User: The target is a Holliday junction resolvase from Sphingomonas ginsenosidivorax.

Target sequence: MSGTPIQAGDAGEDLTRRLLDQCDVSWFFVEQDRATKSTRLRALGAKRVDLVVAFQGTSLLLDSKCQHPSKRAPDGSLTFGLERTEIARLEATAKEFGLPLAVIFWDRGVQSATYVIEYLDRLDREVEIAGKPGLAACFERHETCDVMLFD

Starting minibinder: MVDIEKDIKFPFEVEDAEVFVDKDNNIDIEIKLPSGKHIEVFIAVELDENGKIKLVAVDVETDDPELKDKLKKVFLEQFMDNKVVKKVLKKYKK

Here is the predicted structure of the unmutated complex.
Amino acid sequence: MSGTPIQAGDAGEDLTRRLLDQCDVSWFFVEQDRATKSTRLRALGAKRVDLVVAFQGTSLLLDSKCQHPSKRAPDGSLTFGLERTEIARLEATAKEFGLPLAVIFWDRGVQSATYVIEYLDRLDREVEIAGKPGLAACFERHETCDVMLFD
Amino acid sequence: MVDIEKDIKFPFEVEDAEVFVDKDNNIDIEIKLPSGKHIEVFIAVELDENGKIKLVAVDVETDDPELKDKLKKVFLEQFMDNKVVKKVLKKYKK
């Protein structure tokens, strides 16, 4: 008898919720069931985020990823990428709700809880990442932990 | 009544599926599994002036990340075929 290991994406969501709790930040998880996505959001091509976070007297839309970085620089900075299609879908959501949207990337390639977090509108859209058709640039952030966007 | 299973191959049993094609040729497939789980497959298609595929991108929404990667591959391979794309667009685009 054995439990199935938590998948990489599931681990990222768990890590994100723990991080937010450690920061004493209010959040709730967005239901991903078909019945909880309106016809209008579907027609806009919008993508639901994982969480809504209370932030600076308003709300932040937050999506969680757990993936291998596309680049690890010698100075410790990490580069993560999103496909242009996913970026466009998240942008449609941010625009429709009029809220800031951030993505947190948990580094799948290390044992420690290393992450990068950045606002979607700060992506460098001129960078292409090999192996991802329609690729957009990624967040470049030299952060390894403990410095919280929400502080 | 549209028979989505004959137009699109699924690597698993499907209870129900709905297809929506927007004005920009994005194909949104809302899938319900017998387990009651939901999957969304979003396929962005860009065609050249001759109607041939220039770009196909697939995004999958599911709470199962292993299934997400598998489905991205399956649908990307399927929708790189111009005949499949043209058939789906012709049948479902308003």

Every structure and binding outcome here comes from computation, not from experiment. What does D28->F do to the binder?

Expert: It is predicted to bind worse. Neither the start nor this strand 2 variant docks reliably, so contacts cannot say why. The start remains the reference.

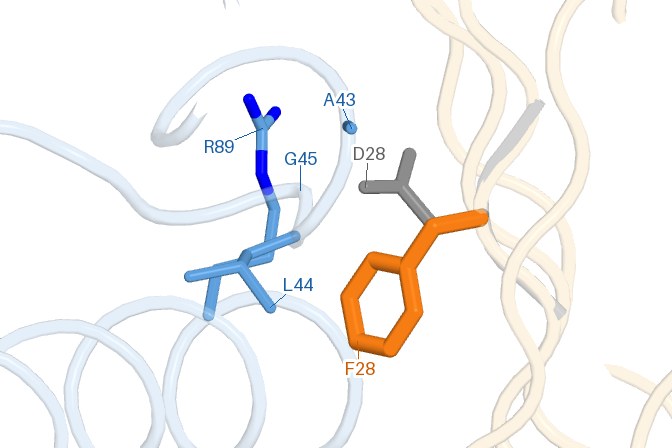
D28->F near target A43, L44, G45 and R89, with the old binder laid onto the new pose (old side chain gray, new orange, target residues blue). These views use one predicted model apiece and draw its polar contacts as dashes; the text follows the consensus of the predictions, so the two can differ.

User: And F42->M + L89->I?

Expert: Predicted affinity falls. These edits, in the binder's strand 3 and helix 2, leave its placement uncertain, and neither is kept.

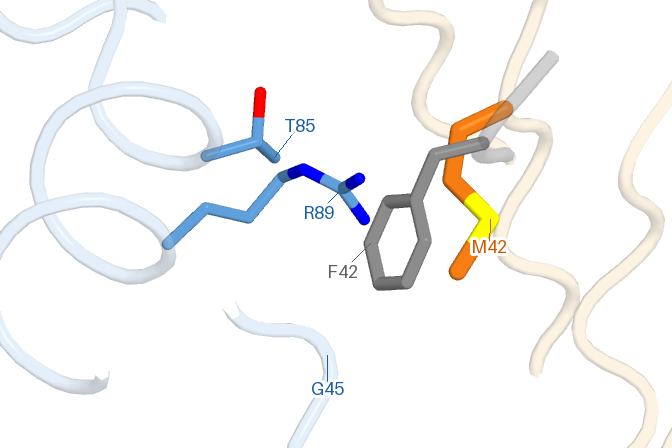
F42->M near target G45, T85 and R89.

User: What about D28->F + A44->L?

Expert: The modelled interaction gets stronger. A defined pose emerges, with binder F28 against target R42 and G45, and binder L44, on strand 3, against target R84. Arginine has a hydrocarbon stem on which nonpolar side chains can rest. Since D28->F alone is unfavorable in the predictions, the leucine seems necessary, by itself or in partnership. This pair becomes the reference.

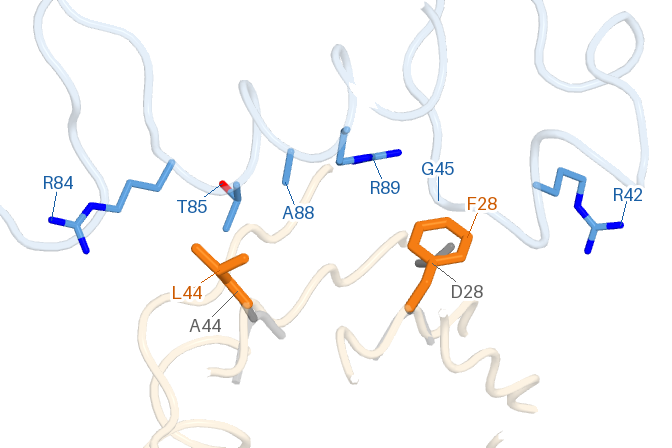
D28->F + A44->L near target R42, G45, R84 and R89, with the old binder laid onto the new pose.

User: How does F12->V + D22->T + F42->M fare?

Expert: It is predicted to bind better. Binder position 12, in a loop, makes no lasting contact either way, while T22 on strand 1 now grazes target A43 and L44. The flexible M42 keeps the phenylalanine's contacts with target G45, T85 and R89 but gives up A88.

Elsewhere, binder F28 reaches target R89, binder L44 reaches target T85, and binder H38 hydrogen-bonds to target R34, although binder D59 loses its salt bridge to R89. No single edit can take the credit, and all three enter the reference.

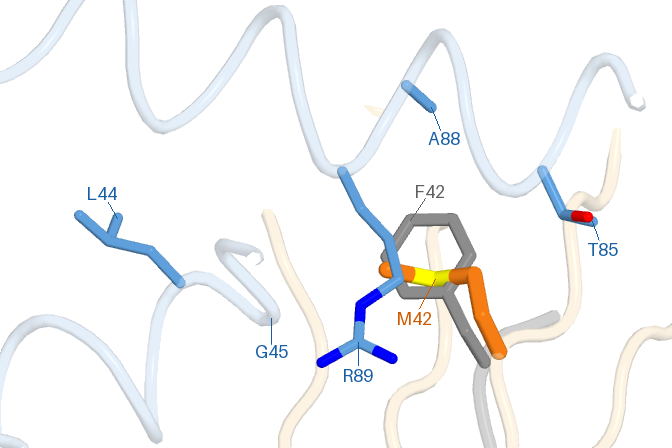
F42->M near target G45, T85, A88 and R89.

User: What happens with E46->V + D59->F?

Expert: Predicted affinity falls sharply, and the binder no longer has a reliable placement. In the reference, its E46 forms a salt bridge with target R84 and its D59, on strand 4, rests against target T85. Valine cannot pair with that charge, and phenylalanine may crowd T85. Either could be responsible.

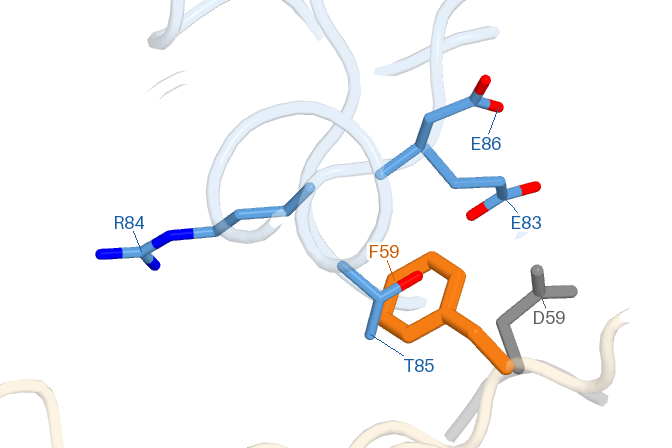
D59->F near target E83, R84, T85 and E86, with the variant laid onto the earlier pose.

User: And F20->E + F28->E + L55->F?

Expert: This is computed to be strongly unfavorable, with no dependable pose. Binder F20 normally covers target A43, and F28 lies against target R42, G45 and R89. Glutamates might seem suited to nearby arginines, but they remove broad nonpolar surfaces. Binder L55, which touches target R84 and L135, also grows bulkier, so the cause is unresolved.

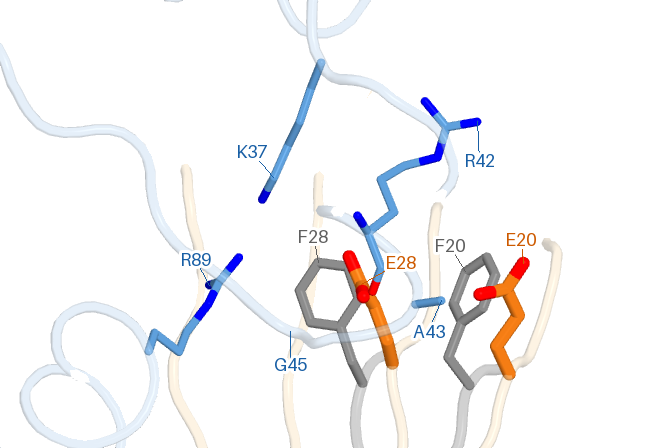
F20->E and F28->E near target R42, A43, G45 and R89.

User: What does E13->P do?

Expert: The modelled interaction gets much weaker, and the docking becomes uncertain. Binder E13 sits in a loop with no persistent target contact, so contacts do not explain this. Proline restricts the backbone and may disturb the binder's own shape.

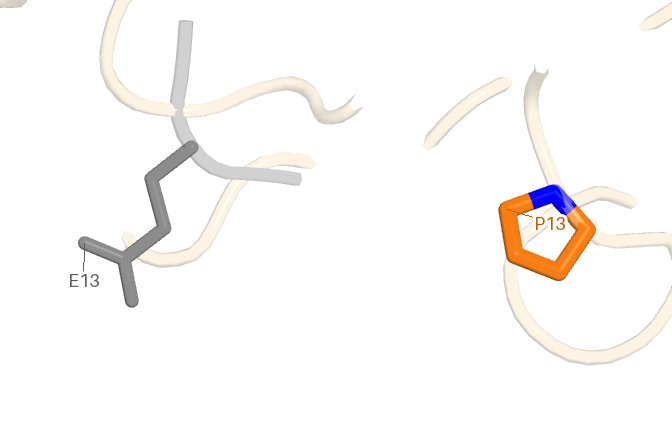
E13->P, with the variant laid onto the earlier pose and no target residue close enough to draw.

User: How about E40->P + E46->T?

Expert: The variant is predicted to bind far worse and finds no settled pose. Both edits remove salt bridges from binder strand 3: E40 with target R89, and E46 with target R84. Proline also lacks the backbone NH used in strand pairing, so both charge and fold may suffer.

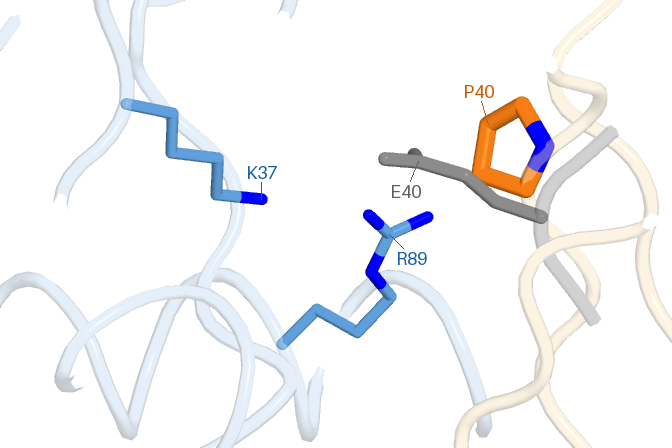
E40->P near target K37 and R89.

User: And E30->S + L55->I?

Expert: Predicted affinity drops steeply, leaving no trustworthy pose. Binder E30, on strand 2, forms salt bridges with target R34 and R42, which a short, neutral serine cannot replace. Isoleucine's branching may also fit less well than binder L55 against target R84 and L135.

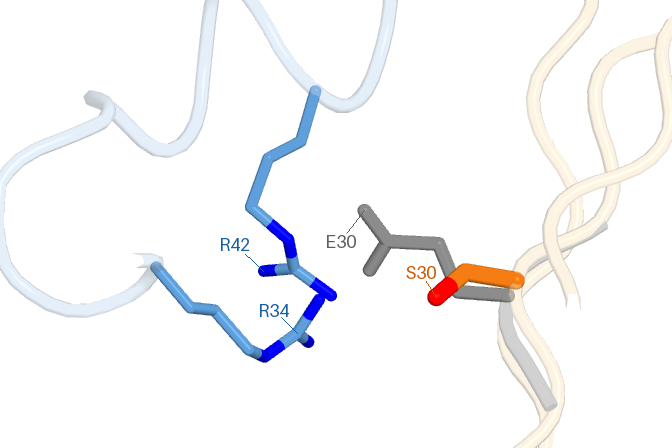
E30->S near target R34 and R42, with the variant laid onto the earlier pose.

User: What comes of L44->M + E46->K + A57->F?

Expert: A much weaker modelled interaction, without a clear docking position. Binder L44 normally nestles against target R84, T85 and A88, and methionine changes that fit. Lysine puts a positive charge where binder E46 pairs with target R84, while phenylalanine adds bulk where binder A57 just brushes target T85. Repulsion and crowding are both plausible.

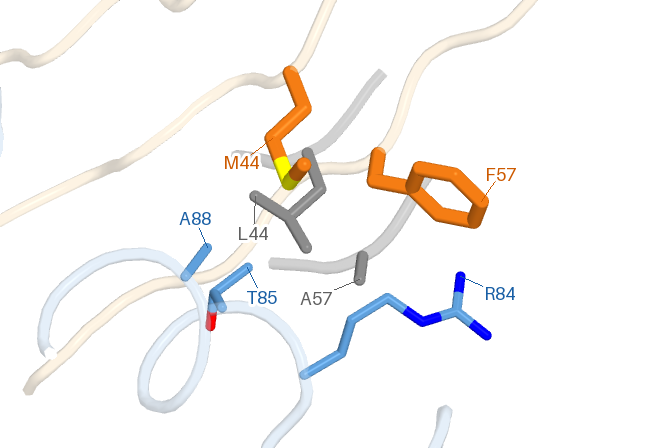
L44->M and A57->F near target R84, T85 and A88.

User: What about E18->Y + M42->V?

Expert: It is predicted to bind worse. Binder E18's salt bridge to target R42 disappears, and the tyrosine finds no stable partner. The shorter binder V42 still meets target T85 and R89 but misses G45. The pose moves, and binder H38 loses its hydrogen bond to target R34. Lost charge or lost reach could account for the decline.

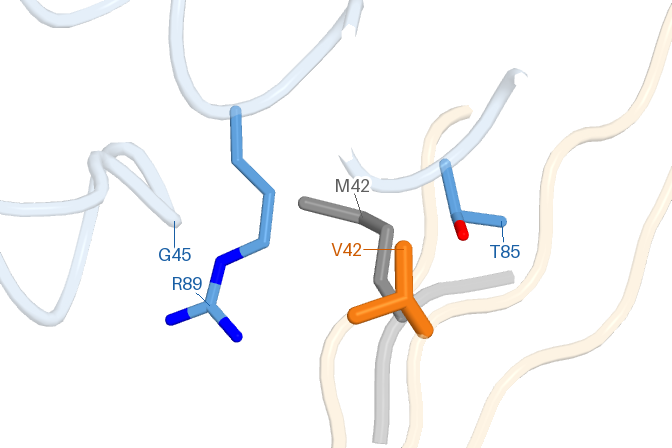
M42->V near target G45, T85 and R89.

User: And D59->G?

Expert: Predicted affinity rises substantially. Where the aspartate presses against target T85, binder G59 only skims T85 and E83, and binder E40 now packs against target R89. Removing the side chain probably relieves crowding, or takes a negative charge away from target E83 and E86. The gain belongs to this edit alone, and it joins the reference.

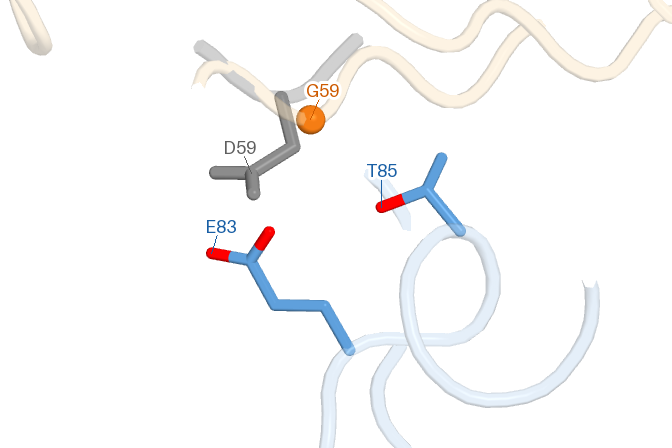
D59->G near target E83 and T85.

User: How does T22->I + E40->W compare?

Expert: It is computed to be highly unfavorable, and the pose becomes unreliable. In the reference, binder T22 rests on target L44, and binder E40 forms salt bridges with target K37 and R89. Tryptophan replaces that charge with a large ring, a likely cost, though the isoleucine may contribute.

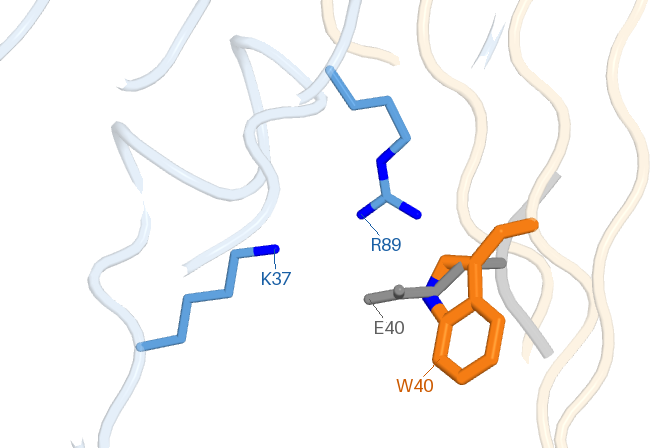
E40->W near target K37 and R89, with the variant laid onto the earlier pose.

User: What happens with E30->M + A57->D + L76->V?

Expert: The modelled interaction weakens greatly, though a pose persists. Binder M30 still lies against target R42 but loses the glutamate's salt bridges to R34 and R42. Binder D57 presses on target T85 more than alanine does, and position 76, in helix 1, has no lasting contact either way. Binder F28 picks up contact with target R42, while T22 loses target L44. Packing apparently cannot replace the charge pairing, although the other edits may share the blame.

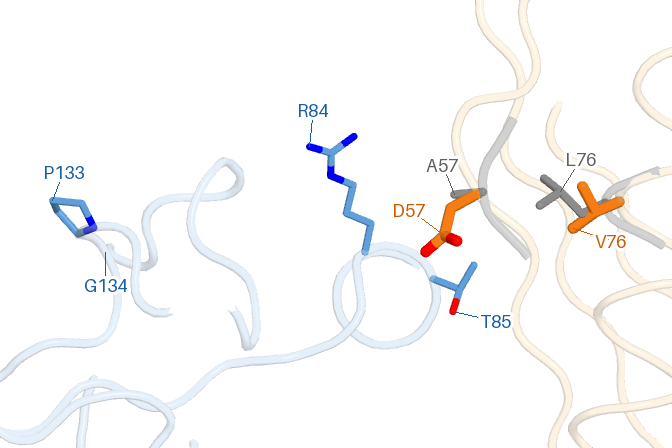
A57->D and L76->V, with target R84, T85, P133 and G134.

User: And F20->L + E30->R + L76->E?

Expert: Predicted affinity falls a long way, and no convincing pose remains. Leucine offers less surface than binder F20 to target R42 and A43, and binder R30 would face the positive R34 and R42 that glutamate attracts. A charge at binder position 76 might also unsettle the fold.

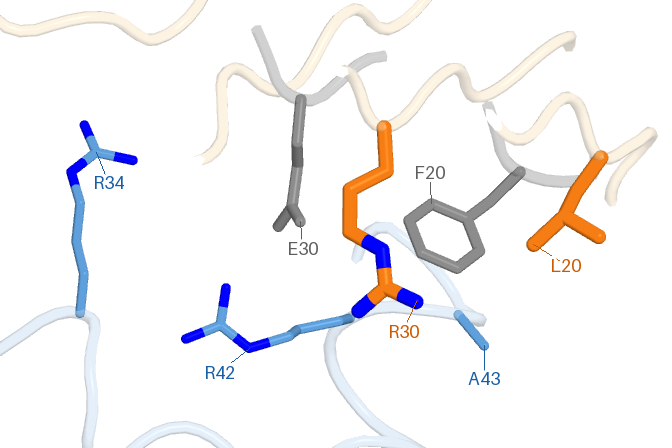
F20->L and E30->R near target R34, R42 and A43.

User: Which design comes out best, and what does this target want?

Expert: The best carries F12->V + D22->T + D28->F + F42->M + A44->L + D59->G. It has a well-defined modelled interface and is predicted to bind far better than the start.

Final sequence: MVDIEKDIKFPVEVEDAEVFVTKDNNIFIEIKLPSGKHIEVMILVELDENGKIKLVAVGVETDDPELKDKLKKVFLEQFMDNKVVKKVLKKYKK

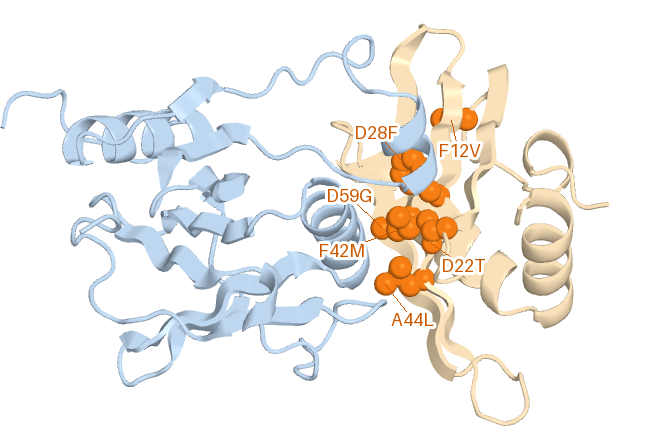
The final complex, with the target pale blue, the binder pale orange and side chains that differ from the start as orange spheres.

The predictions favor a strand surface that combines acidic and nonpolar side chains. Binder E18 and E30 pair with target R34 and R42, E40 with K37 and R89, and E61 with K47 and R89, despite lying near the like-charged target E86. Binder H38 hydrogen-bonds to target R34, and binder K72 pairs with target E83.

For packing, they favor aromatic binder F20 on target R42 and A43, and F28 on target G45 and R89. Binder T22 meets target L44, binder M42 reaches target G45, T85 and R89, and binder L44 sits against target R84, T85 and A88. At binder position 59, beside target T85, glycine is preferred to aspartate.

The predictions argue against proline at binder position 13. Less certainly, because the edits come in groups, they disfavor removing the glutamates at 18, 30, 40 or 46, replacing the aromatics at 20 or 28 or the leucine at 55, and adding bulk at 57 or 59.